Researcher: A leucine on a target loop, tucked against the binder's first and third helices, marks this site on elongation factor P from Sphingomonadales.

The target sequence is: MRKLIALIAVLAASAPAHGLNGGMLKTMPHGRYECALPGDATGPAWTSVPDESFVLSGASSYRSEAGHGTYILKGRNFTFTRGPFKGRNFRRTGNAELQSIEPEGSLGRMICIRVSSTH

The starting minibinder, of 84 residues, is: MSYEELMDEAVHVILKDPTEKSARKVLKRLKKMKKKKKKQLREVLRRGVDSEEGKEREEELRHQIIMINALIHQVIILLEDILQ

Folding the sequences together gives this model.
Amino acid sequence: MRKLIALIAVLAASAPAHGLNGGMLKTMPHGRYECALPGDATGPAWTSVPDESFVLSGASSYRSEAGHGTYILKGRNFTFTRGPFKGRNFRRTGNAELQSIEPEGSLGRMICIRVSSTH
Amino acid sequence: MSYEELMDEAVHVILKDPTEKSARKVLKRLKKMKKKKKKQLREVLRRGVDSEEGKEREEELRHQIIMINALIHQVIILLEDILQ
Repeated sequence: MRKLIALIAVLAASAPAHGLNGGMLKTMPHGRYECALPGDATGPAWTSVPDESFVLSGASSYRSEAGHGTYILKGRNFTFTRGPFKGRNFRRTGNAELQSIEPEGSLGRMICIRVSSTH
Repeated sequence: MSYEELMDEAVHVILKDPTEKSARKVLKRLKKMKKKKKKQLREVLRRGVDSEEGKEREEELRHQIIMINALIHQVIILLEDILQ
């Protein structure tokens, strides 16, 4: 005789994707962020993009060589909201790491990481 | 309106609907929420923060006030740009 195996629903399973997308407003770690693109097959693995670098400070402020402005970090979605970088979008992929998002919403190739802190 | 709903509205205005009407509306709501959160923080501090629950609530309220101030700043600048 086969025993009837009761299927137990695991209600404590991982939170719905909704919880991951509902994110709080937060501040990125302060400091200088440098950005790079993947290199081509004939060069270094990463190609620095110094014109994309920025310093994050305060609750939601940045500065760059081209000027200063503000950002919003909500959940994993980082957006420059004012200044020379206005409209650029990133996903927070680590504590002090951002990955670019293309205008159509797909992940881009550029990675920005914090290389020094400013307190 | 909840804190989270107001933050969502403010972010939406800044990113997607930057009009004088929407910015003035959300700015007024942000200032009202700031007063509410500051009152709640004063009450938590008056009772003392000896418990883990009290310490967690204080940290949460301080964070929320910082974020509200950041959005107030961004909405004020948005209004200035619209009105020039």

How are its variants compared?

Modeller: Structures and outcomes are computed rather than measured, with binding judged by how a structure prediction model rates each interface. Every design is built on the best so far, the current lead, and compared with it.

Researcher: What do K37Q and I66T do to the starting binder?

Modeller: K37, on helix 2, has no steady target contact, and I66, on helix 3, only grazes target A59. The design scores above the start, so both mutations carry forward. Q37 and T66 relate to the target much as their predecessors do, leaving the gain unexplained by contacts.

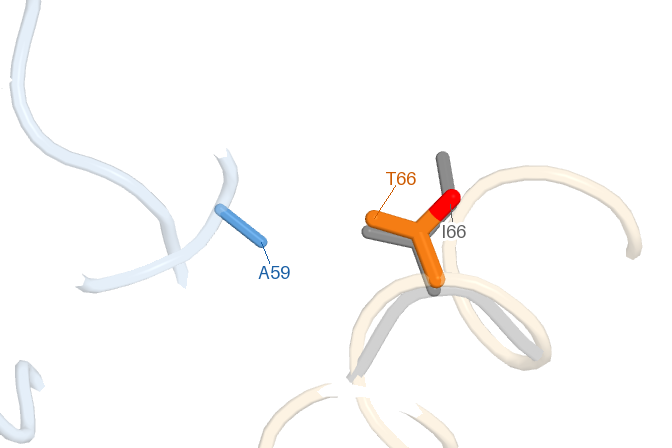
Binder mutation I66T beside target A59, with the old side chain gray, the new one orange and the target blue. In every panel, a dashed line is a polar contact in that particular model; only those that persist from model to model count as bonds in the text.

Researcher: And H63F with M67I?

Modeller: On helix 3, H63 hydrogen-bonds to the backbone of that loop leucine, target L25, while M67 rests against target L25 and K26. Computed binding goes down sharply. F63 lies against K26, I67 keeps the methionine's partners, and binder M7 and V11 gain contact with L25. Phenylalanine cannot replace the hydrogen bond, a plausible cost, though I67 may also contribute.

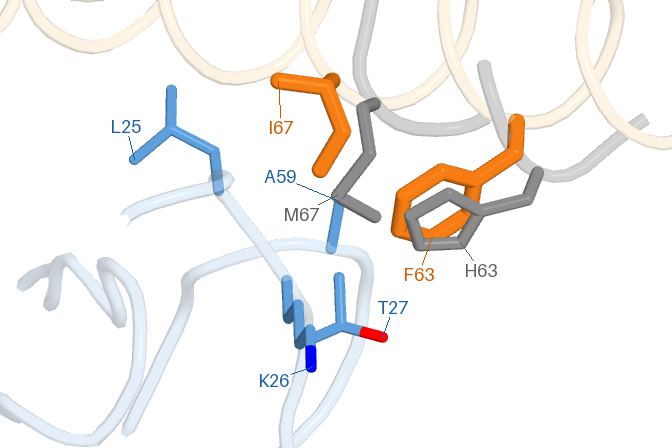
H63F and M67I with target L25, K26, T27 and A59.

Researcher: What about Q74W?

Modeller: Q74, on helix 3, hydrogen-bonds to target S60, T81 and the backbone of Y71, and leans on target T70. The design comes out far behind in the prediction. The model cannot place it reliably, but a bulky indole probably cannot reproduce the amide's hydrogen bonds.

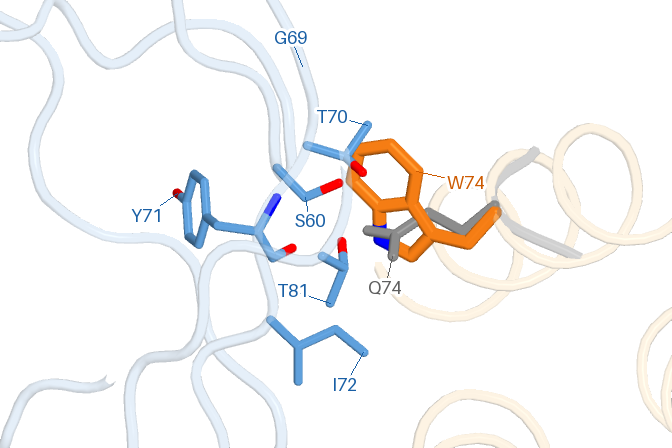
Q74W laid onto the earlier pose, among target S60, T70, Y71, I72 and T81.

Researcher: How does Q74E compare?

Modeller: It keeps nearly the shape of the glutamine that links target S60, Y71 and T81. It scores far below the current lead, and its placement is uncertain. An amide both donates and accepts hydrogen bonds, whereas a carboxylate only accepts them and is costly to bury, so shape alone seems insufficient.

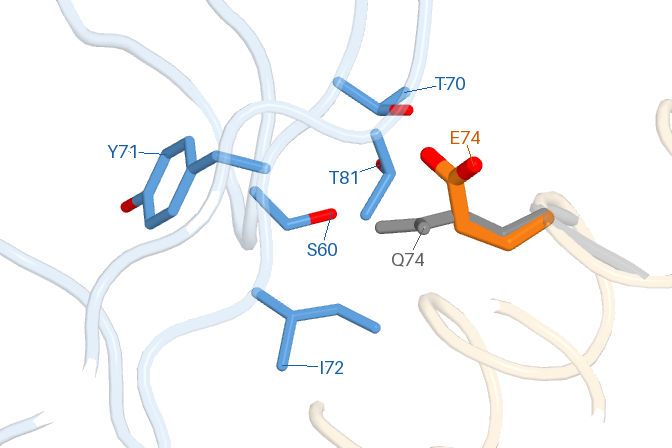
Q74E superimposed on the earlier pose, with target S60, T70, Y71, I72 and T81.

Researcher: What happens next door with H73Y?

Modeller: H73, on helix 3, just brushes T70 on a target strand. Computed binding goes up, and this becomes the current lead. Y73 settles against T70, suggesting that the larger ring covers threonine surface that histidine hardly reaches.

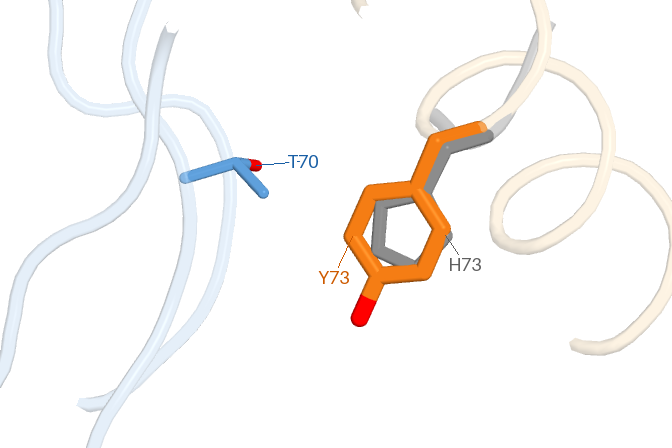
H73Y beside target T70.

Researcher: And E4I together with A70G?

Modeller: E4, on helix 1, lightly touches target M24, and A70, on helix 3, skims target A59 and S60. The pair is greatly inferior by the score. I4 has no steady contact, while G70 still skims the same residues. Such small contact changes explain little. Glycine may destabilize the helix, but its effect is not isolated.

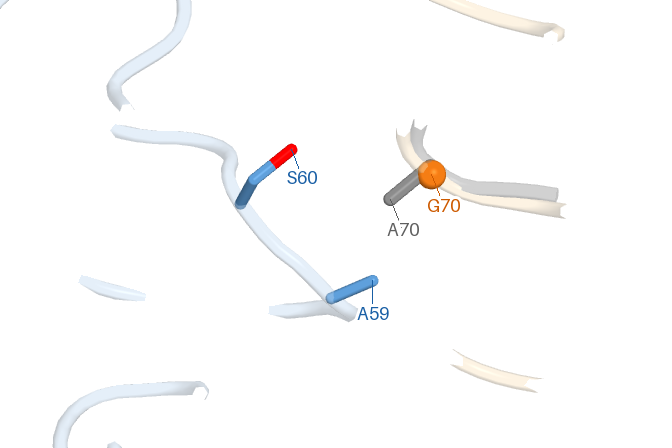
A70G near target A59 and S60.

Researcher: What does Q74Y give?

Modeller: It puts a phenol in place of the amide bonded to target S60, Y71 and T81. The design scores far below the current lead, without a dependable bound arrangement. Tyrosine can hydrogen-bond, but its hydroxyl sits beyond a rigid ring, probably out of register with those partners.

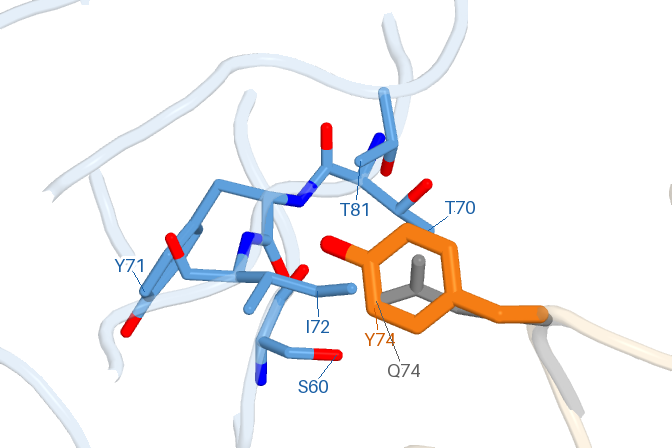
Q74Y laid onto the earlier pose, near target S60, T70, Y71, I72 and T81.

Researcher: And Q74F?

Modeller: The same glutamine, with its hydrogen bonds and its contact with target T70, gives way to a nonpolar ring. Computed binding goes down steeply, and no trustworthy placement emerges. A ring here would likely cover the target's polar groups without giving them partners.

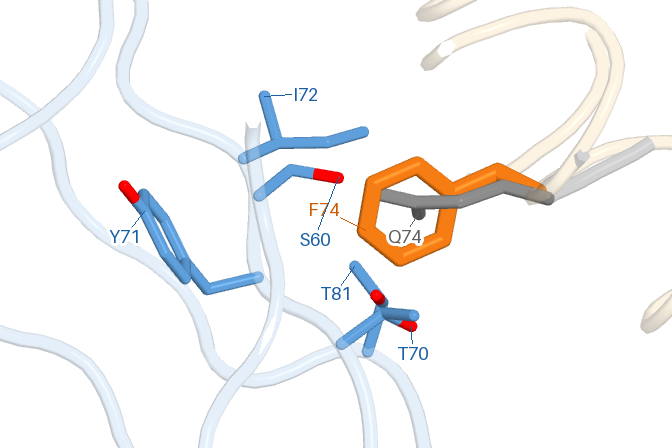
Q74F overlaid on the earlier pose, with target S60, T70, Y71, I72 and T81.

Researcher: How does Y73K fare?

Modeller: Y73 lies against target T70 in the current lead. With lysine, the design comes out behind in the prediction, so tyrosine stays. K73 merely grazes target S61, and a flexible, charged chain seems a poor substitute for a broad ring on T70.

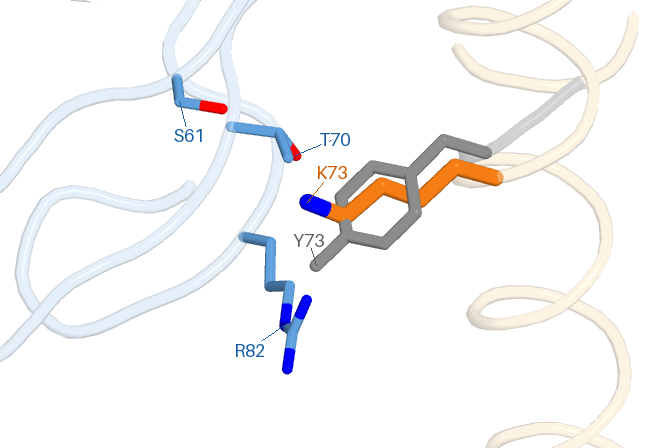
Y73K with target S61, T70 and R82.

Researcher: What about A70H?

Modeller: A70 makes only light contact with target loop residues A59 and S60. The design is inferior by the score. H70 presses against both and hydrogen-bonds to S60, but binder Q74 loses its own bond to that serine. The histidine may be displacing a more valuable interaction than it adds.

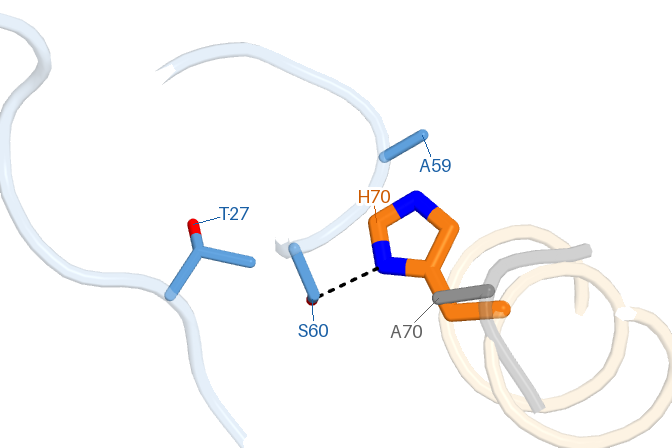
A70H near target T27, A59 and S60.

Researcher: What follows from I14F with Y73F?

Modeller: I14, on helix 1, sits against target strand residues I72 and T81, while Y73 covers target T70. The design scores far below the current lead and cannot be positioned with confidence. F14 may crowd the strands, or the tyrosine hydroxyl may matter; the pair cannot distinguish these possibilities.

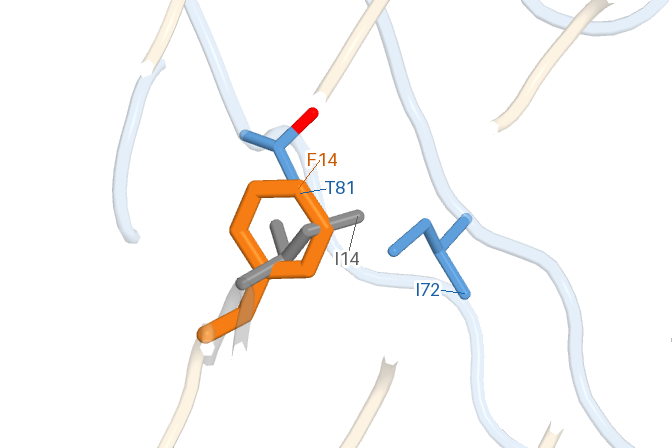
I14F laid onto the earlier pose, beside target I72 and T81.

Researcher: And D8L with D81A?

Modeller: Both aspartates form salt bridges, D8 from helix 1 to target K74, and D81 from helix 3 to target R82. Computed binding goes down by a large margin, leaving the pose unresolved. Neither replacement can pair with a positive charge, which is the likely cost, though each mutation's share is unknown.

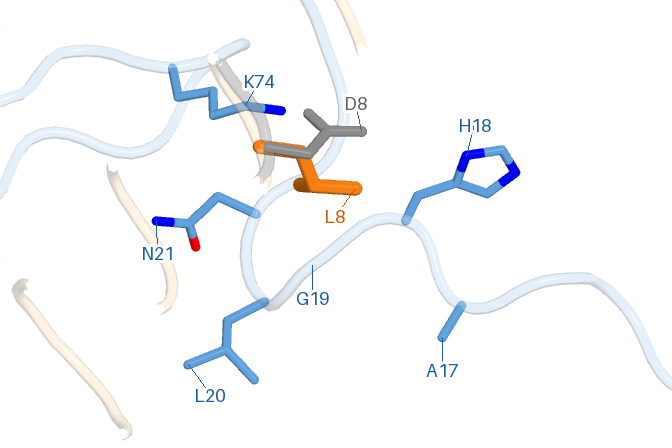
D8L superimposed on the earlier pose, with target K74 and A17 through N21.

Researcher: What do E4M and T66V do?

Modeller: E4 has a glancing contact with target M24, as T66 does with target A59. The design scores about level with the current lead, and neither mutation is kept. M4 now rests on M24, while V66 still only brushes A59. Extra nonpolar contact here appears to add little, at least in this pairing.

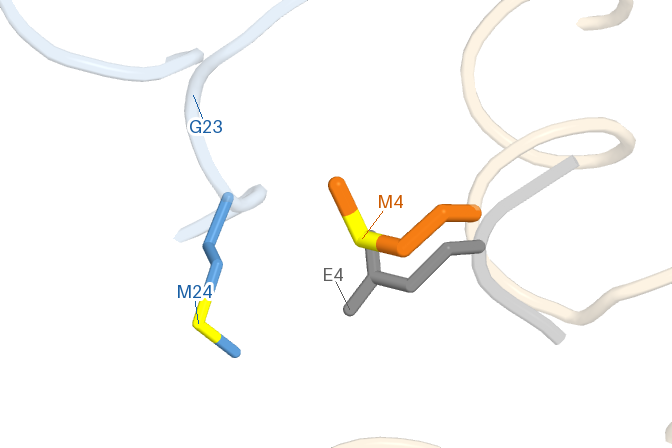
E4M beside target G23 and M24.

Researcher: And D81E?

Modeller: This lengthens the acid paired with target R82. Computed binding is essentially unchanged, and the current lead keeps D81. E81 forms the same salt bridge, suggesting that the flexible arginine accommodates either length.

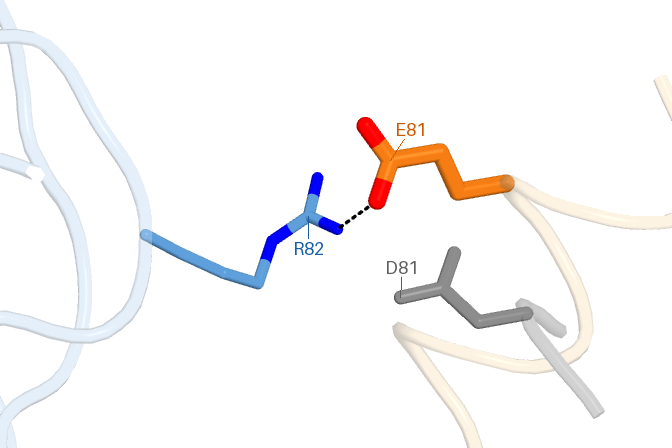
D81E beside target R82.

Researcher: What about I14W with Q74S?

Modeller: I14 contacts target I72 and T81, and Q74 bonds to target S60, Y71 and T81. The design comes out far behind in the prediction, with no reliable pose to inspect. Serine is probably too short to span the glutamine's partners, and tryptophan may be too bulky, but neither is isolated here.

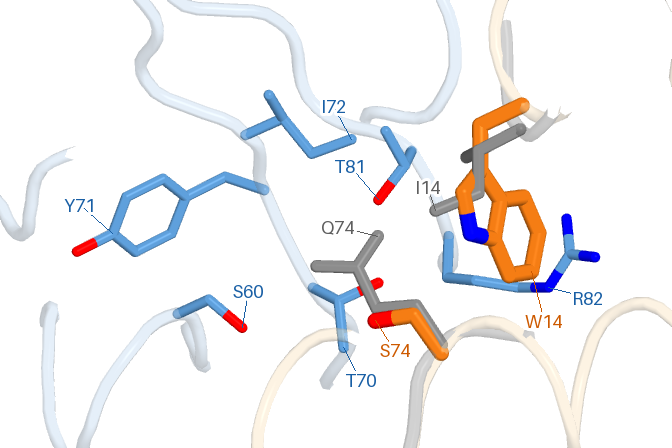
I14W and Q74S laid onto the earlier pose, among target S60, T70, Y71, I72, T81 and R82.

Researcher: How does I77L fare?

Modeller: I77, on helix 3, rests against target R82. The design is superior by the score, and the mutation is kept. L77 retains that contact and adds a hydrogen bond from its backbone to R82, while binder M7 gains contact with target L25. Moving the side-chain branch away from the backbone may let the arginine approach, and leucine generally suits helices better.

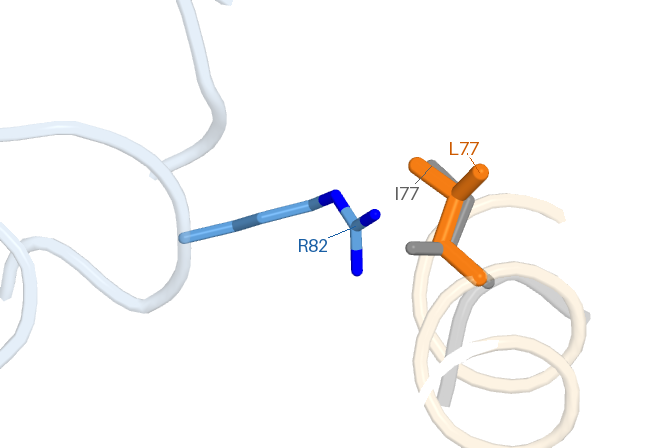
I77L beside target R82.

Researcher: Which design is best overall?

Modeller: The one carrying K37Q, I66T, H73Y and I77L. It scores far above the start, and its interface is predicted with confidence.

Its sequence is: MSYEELMDEAVHVILKDPTEKSARKVLKRLKKMKKKQKKQLREVLRRGVDSEEGKEREEELRHQITMINALIYQVILLLEDILQ

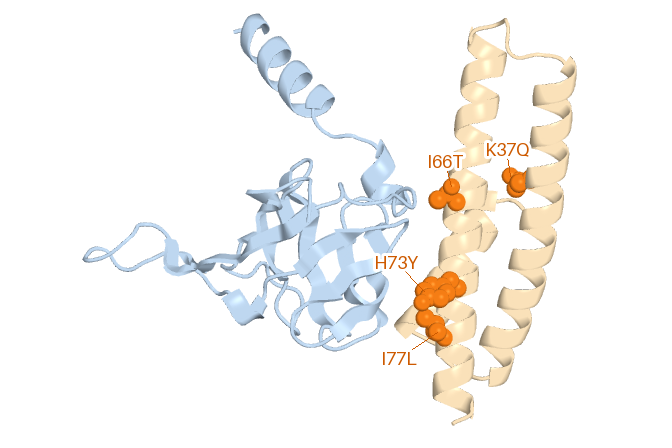
The whole final complex, with the target pale blue, the binder pale orange and side chains that differ from the start as orange spheres.

Researcher: What does this target want from a binder?

Modeller: The predictions favor glutamine at binder position 74, donating and accepting hydrogen bonds among target S60, T81 and the Y71 backbone. Nearby, they prefer tyrosine at 73 to histidine or lysine for covering target T70, and leucine at 77 to isoleucine against target R82.

The modelled nonpolar contacts come from binder M7, M67 and L71 around target L25, and binder V11, I14 and L71 around target I72. Binder H63 bonds to the L25 backbone. Acids meet the target's positive charges, with binder D8 facing K74 and either aspartate or glutamate at 81 facing R82.

The predictions argue against aromatic residues or glutamate at 74, and favor alanine at 70 over a histidine that appears to compete for target S60. Paired mutations add less certain warnings against glycine at 70, serine at 74, large rings at 14, replacing H63 and M67 together, and removing both salt bridges.